Researcher: The target is a DUF4935 domain-containing protein from an Anaerolineae bacterium, possibly just one domain of it, and the binder is a nanobody.

Target sequence: MIKVFIDTSALFAAIYSSSGSARDLLRLRALGKVSLLISQLVVEETERNLRKKASDKLAAYQSLITSTAFTIVPDPSKEQVVAALAYTAFKDAPIIAAAIAAEADYVATYDRKDLLDKPEVARNSRLKIVTPDVVVAAVVAEDEDTEE

Starting nanobody: QVQLQESGGGLVQAGGSLRLSCAASGGTPSILGMAWFRQAPGKAREFAAGIRRVDRLTDYEDSVKGRFTISRDNAKNTMYLQMNSLKPEDTAVYYCAANNRLYDGVFRSVDEVSYWGKGTQVTVSS

Backbone model:
């Protein structure tokens, strides 16, 4: 089963809109077609940012976390974060380190500046770092090849 | 760009059968659902049958349930509609429709359609 690590930007997109590729990923998880990974750091960072910027979205966020069968993966060790800092922006290194440690196939993100447009991050991490729509297409294509 | 090509329409006597095909090409990895809509002269375009790509869940408008069967060939990116026991009230232009979102079920509304085919005429004579 394809393992997809969800970063804060993709999680925000799913909270702010009832439609779109990030929501499609959540629906694929509900159908048992993908494994969604999230670290405790991402859960806490998202909640903290919503309390500051969009407190009216907190109830929807908490419902989404409760109803979506995320796999909560361990936060990375300090050593793992430091290793990722060699090729990753400071703010994203914990996300990349957690995804590597959890053996994710994909990182689903909307962060263009520091992740999508930085091929050295994907290359050095050996993660497929893409937007949610690319992940959705890949999961559906793999399922068609193996399922009747 | 996603393109949808319908075929299989025509004239048939009541009680007869037709099989419609819709071949999808272009950005087909983005397609997550397909459906047939139909439009009789002077009427709104309405849902007839739909299929969700990821798990082949199907759904039908009540008046065609049991007579129409929708299916999809994954390898050819082609959707089919087998229409049996045709009635004069099935006379319409049938449109292939595709969508690039997942729903809790198949999509059923014209507002949810991302791509339309050009349509194929089905005429059922009494």
């Amino acid at each position: 089963m394809i393992k997809v690590f969800i970063d804060t930007s993709a999680l925000f997109a799913a909270i702010y809109s009832s439609s779109g590729s990030a929501r499609d990923l959540l629906r694929l998880r509900a159908l048992g077609k993908v494994s969604l990974l999230i670290s405790q750091l991402v859960v806490e960072e998202t909640e903290r940012n919503l309390r500051k910027k969009a407190s009216d979205k907190l109830a929807a966020y908490q419902s989404l976390i409760t109803s979506t069968a995320f796999t909560i993966v361990p936060d990375p060790s300090k050593e793992q974060v430091v290793a990722a800092l060699a090729y990753t922006a400071f703010k994203d290194a914990p996300i990349i380190a957690a995804a590597i440690a959890a053996e994710a196939d994909y990182v689903a993100t909307y962060d263009r500046k520091d992740l999508l447009d930085k091929p050295e991050v994907a290359r050095n991490s050996r993660l497929k770092i893409v937007t949610p729509d690319v992940v959705v297409a890949a999961v559906v294509a793999e399922d068609e090849d193996t399922e009747e | 760009q996603v393109q949808l090509q319908e075929s299989g329409g025509g004239l048939v006597q009541a009680g007869g059968s037709l099989r419609l095909s819709c071949a999808a090409s272009g950005g087909t990895p983005s397609i997550l659902g397909m459906a047939w809509f139909r439009q009789a002269p002077g009427k709104a375009r309405e849902f007839a049958a739909g299929i969700r790509r990821v798990d082949r869940l199907t759904d039908y408008e009540d008046s065609v349930k049991g007579r129409f069967t929708i299916s999809r060939d994954n390898a050819k990116n082609t959707m089919y509609l087998q229409m049996n026991s045709l009635k004069p009230e099935d006379t319409a232009v049938y449109y292939c429709a595709a969508n690039n979102r997942l729903y809790d079920g198949v999509f059923r509304s014209v507002d949810e359609v991302s791509y339309w085919g050009k349509g194929t005429q089905v005429t059922v004579s009494s």

Where does the nanobody sit?

Modeller: On a mostly helical site formed by two stretches of the target. One includes G20, D24, R27, L28, L31 and K33. The other runs from hydrophobic V136 and V140 into acidic D143, E144, E147 and E148. Numbering is sequential along each chain, with no antibody scheme. All structures and binding effects here are computed, not measured.

Researcher: Each step alters the template, meaning the best design so far. What comes of R52H+L102D, in CDR2 and CDR3?

Modeller: Predicted binding is much weaker. In the template, binder R52 rests against target L31, while binder L102 packs against target D24, R27 and L28 and hydrogen-bonds through its backbone to the first two. The variant cannot be placed reliably. Aspartate plausibly loses that packing and repels D24, but either substitution could be responsible.

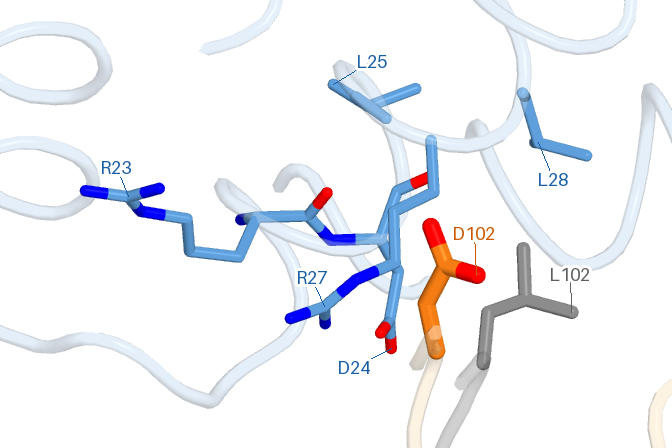
L102D laid onto the earlier design's pose, with the old side chain gray, the new one orange and target D24, R27 and L28 among the residues in blue. The close-ups each come from a single predicted structure, whose polar contacts are dashed; the text follows the consensus of the predictions, so the two can differ.

Researcher: And R56Y+Y103W, in the same two loops?

Modeller: This pair also makes predicted binding much weaker. Binder R56 forms a salt bridge with target E148, and binder Y103 only grazes target R27. Tyrosine cannot replace that positive charge, which may matter, but there is no dependable pose for the variant and the two effects are entangled.

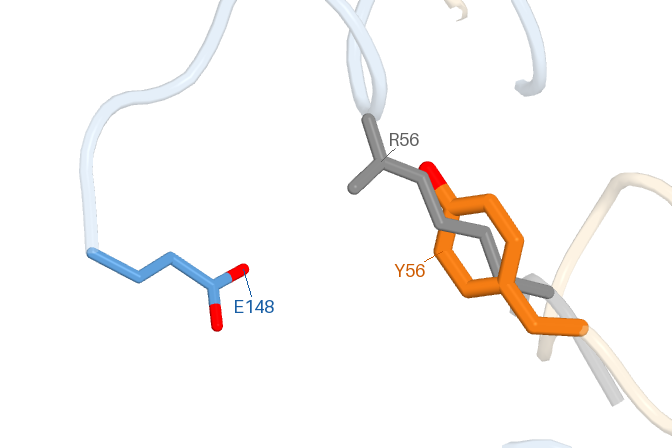
R56Y with target E148.

Researcher: What about N100T+R101M, both in CDR3?

Modeller: Much weaker predicted binding, with no trustworthy placement. Binder N100 hardly reaches target D24, whereas binder R101 forms a salt bridge with it and lies against target G20. Methionine is long but neutral, so the lost charge is a reasonable suspect, though threonine may contribute.

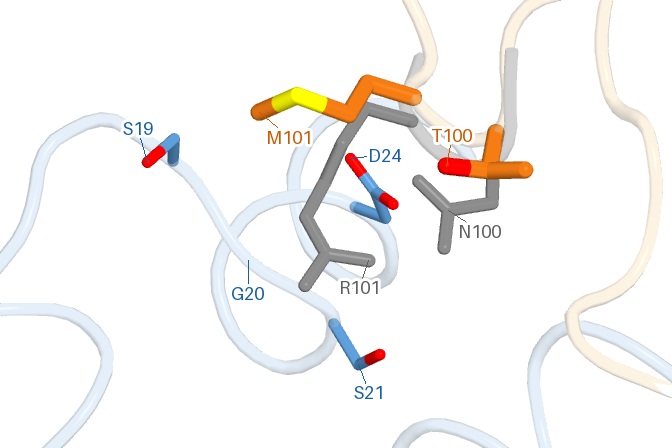
N100T+R101M with target S19, G20, S21 and D24.

Researcher: How does R101F fare alone?

Modeller: Predicted binding is weaker. Phenylalanine keeps the packing against target G20 but gives up the salt bridge to D24. That suggests covering this surface is only part of arginine's contribution.

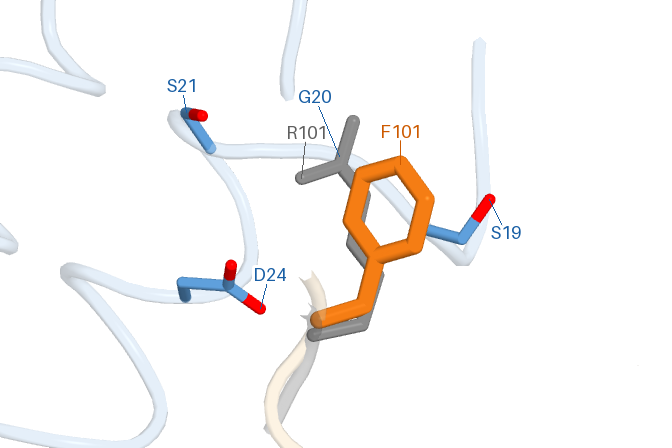
R101F with target S19, G20, S21 and D24.

Researcher: What does T28V do in CDR1?

Modeller: It makes predicted binding stronger and joins the template. Neither threonine nor the similarly shaped, nonpolar valine has a steady contact with the target. Elsewhere, binder V54 gains packing against target D143, so the effect may be indirect, through how the loops settle.

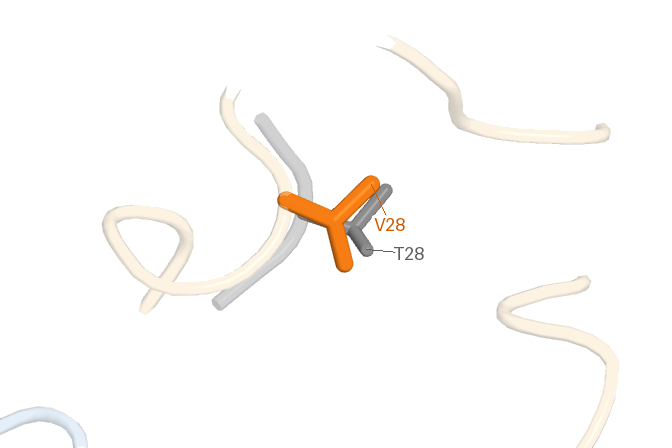
T28V, with no target residue near enough to draw.

Researcher: On that template, what about R101Y?

Modeller: Predicted binding comes out weaker. Here binder R101 has a hydrogen bond to target S19 as well as its G20 packing and D24 salt bridge. Tyrosine retains only the packing, despite its hydroxyl. Both aromatic replacements thus point to the value of a positive charge near D24.

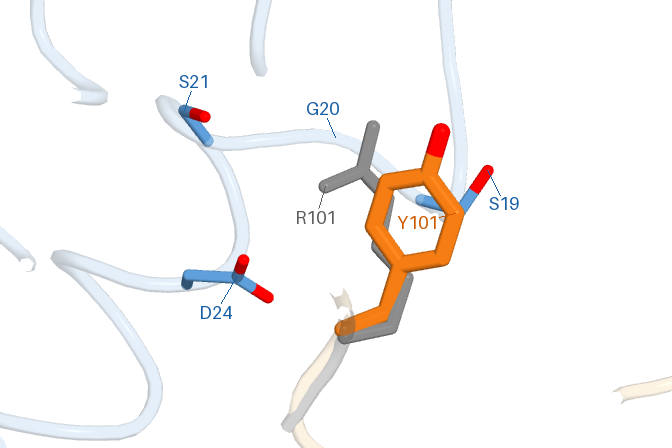
R101Y with target S19, G20, S21 and D24.

Researcher: And V54G, in CDR2?

Modeller: Predicted binding becomes much weaker. Binder V54 nestles against target L28, K33 and D143, linking the two stretches of the site, and the glycine variant has no reliable pose. Removing the side chain probably leaves a gap and may also loosen the loop.

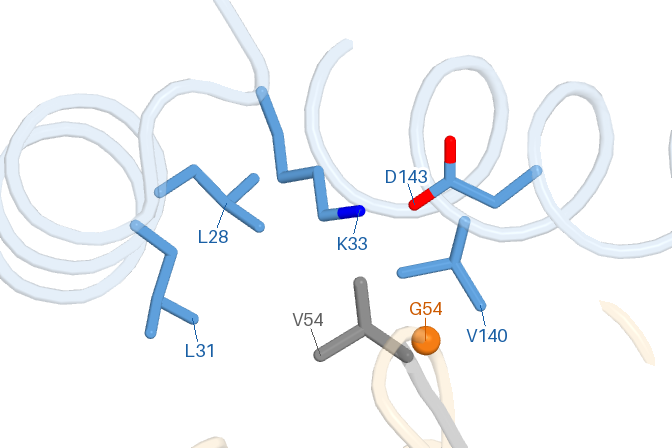
V54G with target L28, L31, K33, V140 and D143.

Researcher: What happens with N99S, in CDR3?

Modeller: This step gives stronger predicted binding, so the template now carries T28V+N99S. Neither asparagine nor the smaller serine touches the target consistently, and the contacts do not explain the gain.

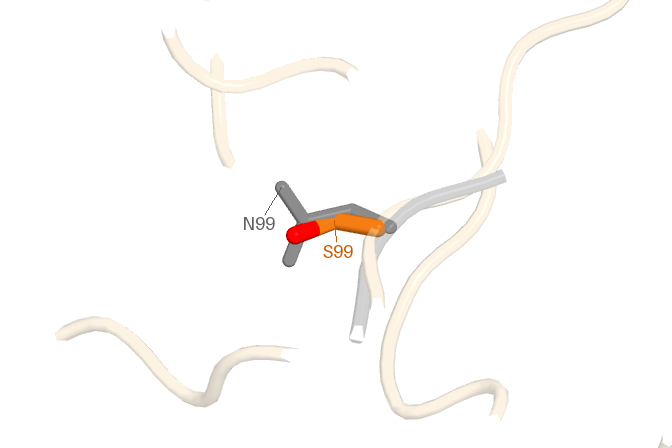
N99S, with no target residue near enough to draw.

Researcher: And N100A+S114N, also in CDR3?

Modeller: Predicted binding is stronger, and both substitutions enter the template. Binder position 100 just brushes target D24 before and after, while position 114 makes no lasting contact in either form. An effect on loop shape is possible, but the contacts offer no explanation, and neither substitution can take the credit alone.

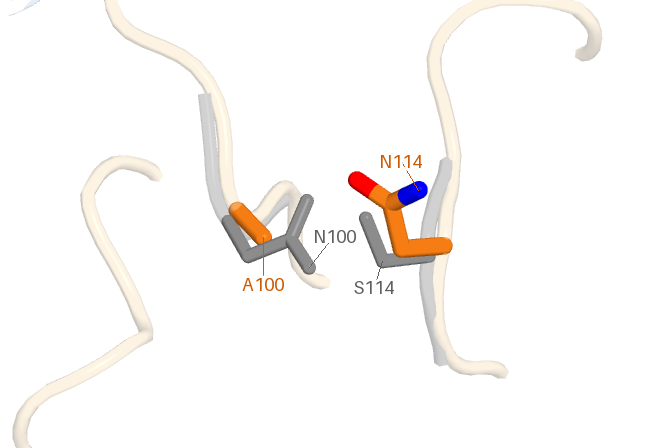
N100A+S114N, with no target residue near enough to draw.

Researcher: What does R52W do in CDR2?

Modeller: It leaves predicted binding much weaker. Binder R52 packs against target L31, and with tryptophan the nanobody has no convincing placement. A leucine neighbour might seem to invite a hydrophobic ring, but arginine's flexible chain also offers nonpolar surface, and may fit where a broad, rigid ring cannot.

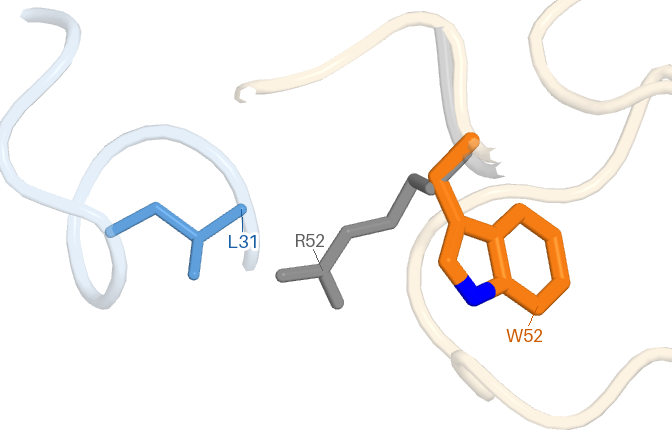
R52W laid onto the earlier design's pose, with target L31.

Researcher: How about L102M+D104I, in CDR3?

Modeller: Much weaker predicted binding. Methionine keeps leucine's backbone hydrogen bonds and packing partners. Binder D104, however, has a salt bridge with target R27, which isoleucine exchanges for packing against R27 and L31. CDR2 contacts change too: binder D55 gains backbone hydrogen bonds to target D143 and E147, while binder V54 loses its packing against target V140 and D143. The lost charge pair and V54 contacts may outweigh the additions, although neither substitution is isolated here.

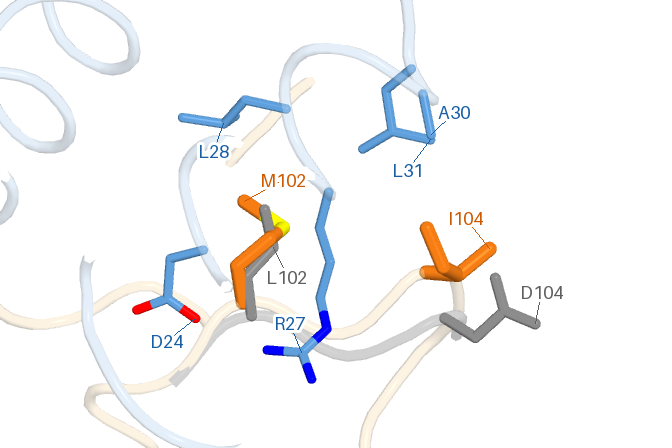
L102M+D104I with target D24, R27, L28, A30 and L31.

Researcher: And R52P, back in CDR2?

Modeller: Predicted binding is much weaker, and the pose is uncertain. Proline probably cannot reach target L31 as arginine does, and it restricts the backbone. Histidine in a pair, and tryptophan and proline alone, all fare badly here, consistent with a preference for arginine's length, flexibility or charge.

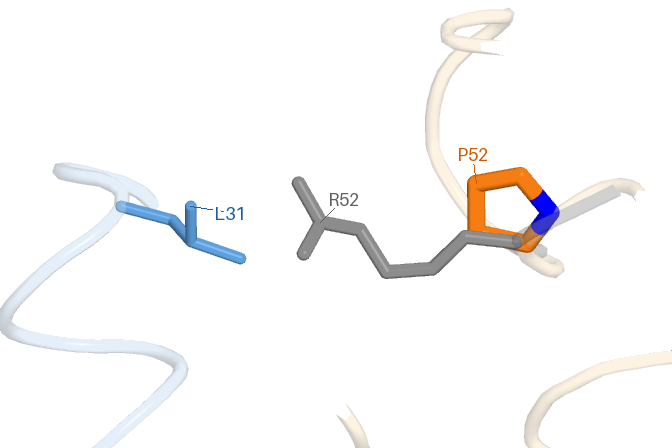
R52P laid onto the earlier design's pose, with target L31.

Researcher: What does Y103W do by itself?

Modeller: It makes predicted binding weaker. Either ring only skims target R27, so the contacts do not show why. The drop is smaller than with R56Y+Y103W, hinting that R56Y carries its own cost, though the templates differ.

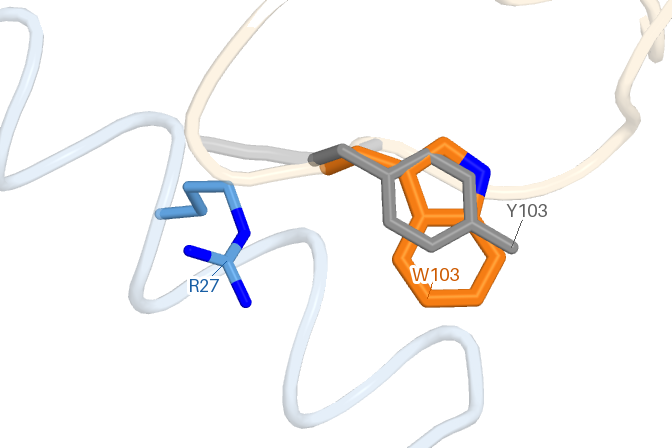
Y103W with target R27.

Researcher: And its neighbour, with L102Y?

Modeller: The result is much weaker predicted binding, without a credible pose. Binder L102 fits against target D24, R27 and L28 while its backbone bonds to that helix. The larger tyrosine may disturb both the packing and the backbone's approach. Of the replacements at this position, only flexible, nonpolar methionine is seen to preserve those contacts.

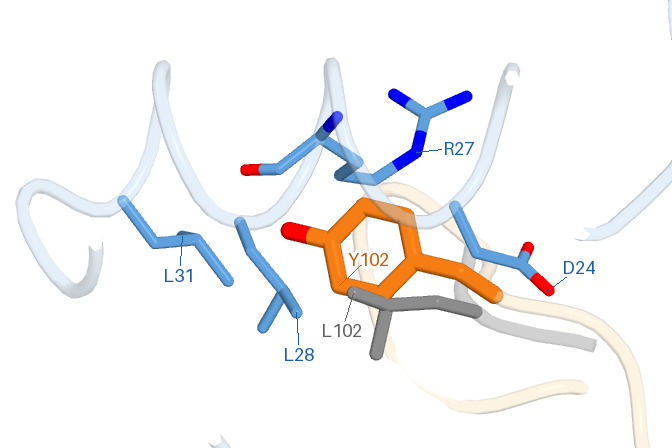
L102Y laid onto the earlier design's pose, with target D24, R27, L28 and L31.

Researcher: What about P29K+R56N, in CDR1 and CDR2?

Modeller: Predicted binding is much weaker. Binder position 29 scarcely meets target A137 as either proline or lysine. In this template, binder R56 packs against target E147 and forms a salt bridge with it, while the shorter, neutral asparagine holds no steady contact. Binder V54 also loses its packing against target V140 and D143. Losing the charge pair is a plausible cause, but removing proline could also reshape CDR1.

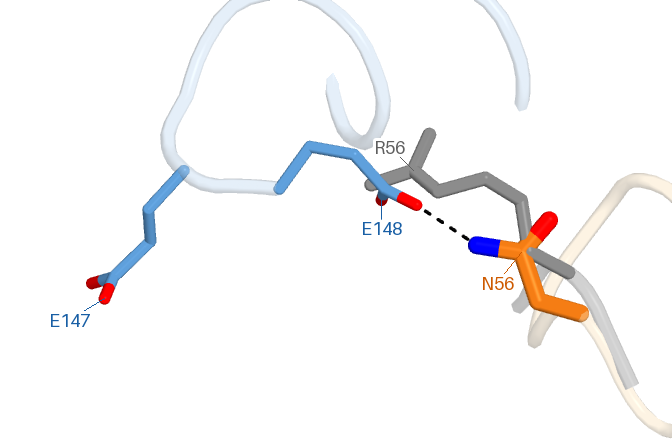
R56N with target E147 and E148.

Researcher: Which design comes out best overall?

Modeller: The template carrying T28V+N99S+N100A+S114N. Its predicted binding is much stronger than the starting nanobody's, and its interface is modelled with confidence.

Final sequence: QVQLQESGGGLVQAGGSLRLSCAASGGVPSILGMAWFRQAPGKAREFAAGIRRVDRLTDYEDSVKGRFTISRDNAKNTMYLQMNSLKPEDTAVYYCAASARLYDGVFRSVDEVNYWGKGTQVTVSS

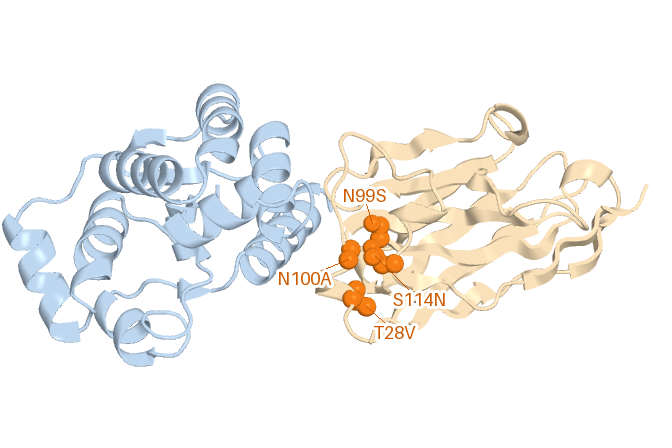
The whole final complex, with the target pale blue, the binder pale orange and side chains that differ from the start as orange spheres.

Researcher: So what does this target want from a binder?

Modeller: The predictions favor compact nonpolar packing flanked by complementary charges. Binder V54 spans target L28, K33, V140 and D143, and binder L102 lies against target D24, R27 and L28, adding backbone hydrogen bonds. Both positions appear to suit aliphatic side chains, while arginine is preferred at binder position 52, beside target L31.

For charge, they favor binder R101 opposite target D24 and, on evidence from paired substitutions, binder R56 near target E147 or E148 and binder D104 opposite target R27. Binder R53 and framework R72 also form salt bridges with target E144, and binder L32 and N74 add packing, but no step tests these four.

The predictions argue against neutralizing those charge pairs, reducing V54 to glycine, putting tryptophan or proline at 52, or introducing tyrosine at 102 or tryptophan at 103. The predicted gains come from modest substitutions at loop positions with little or no target contact, with the main contact residues left in place.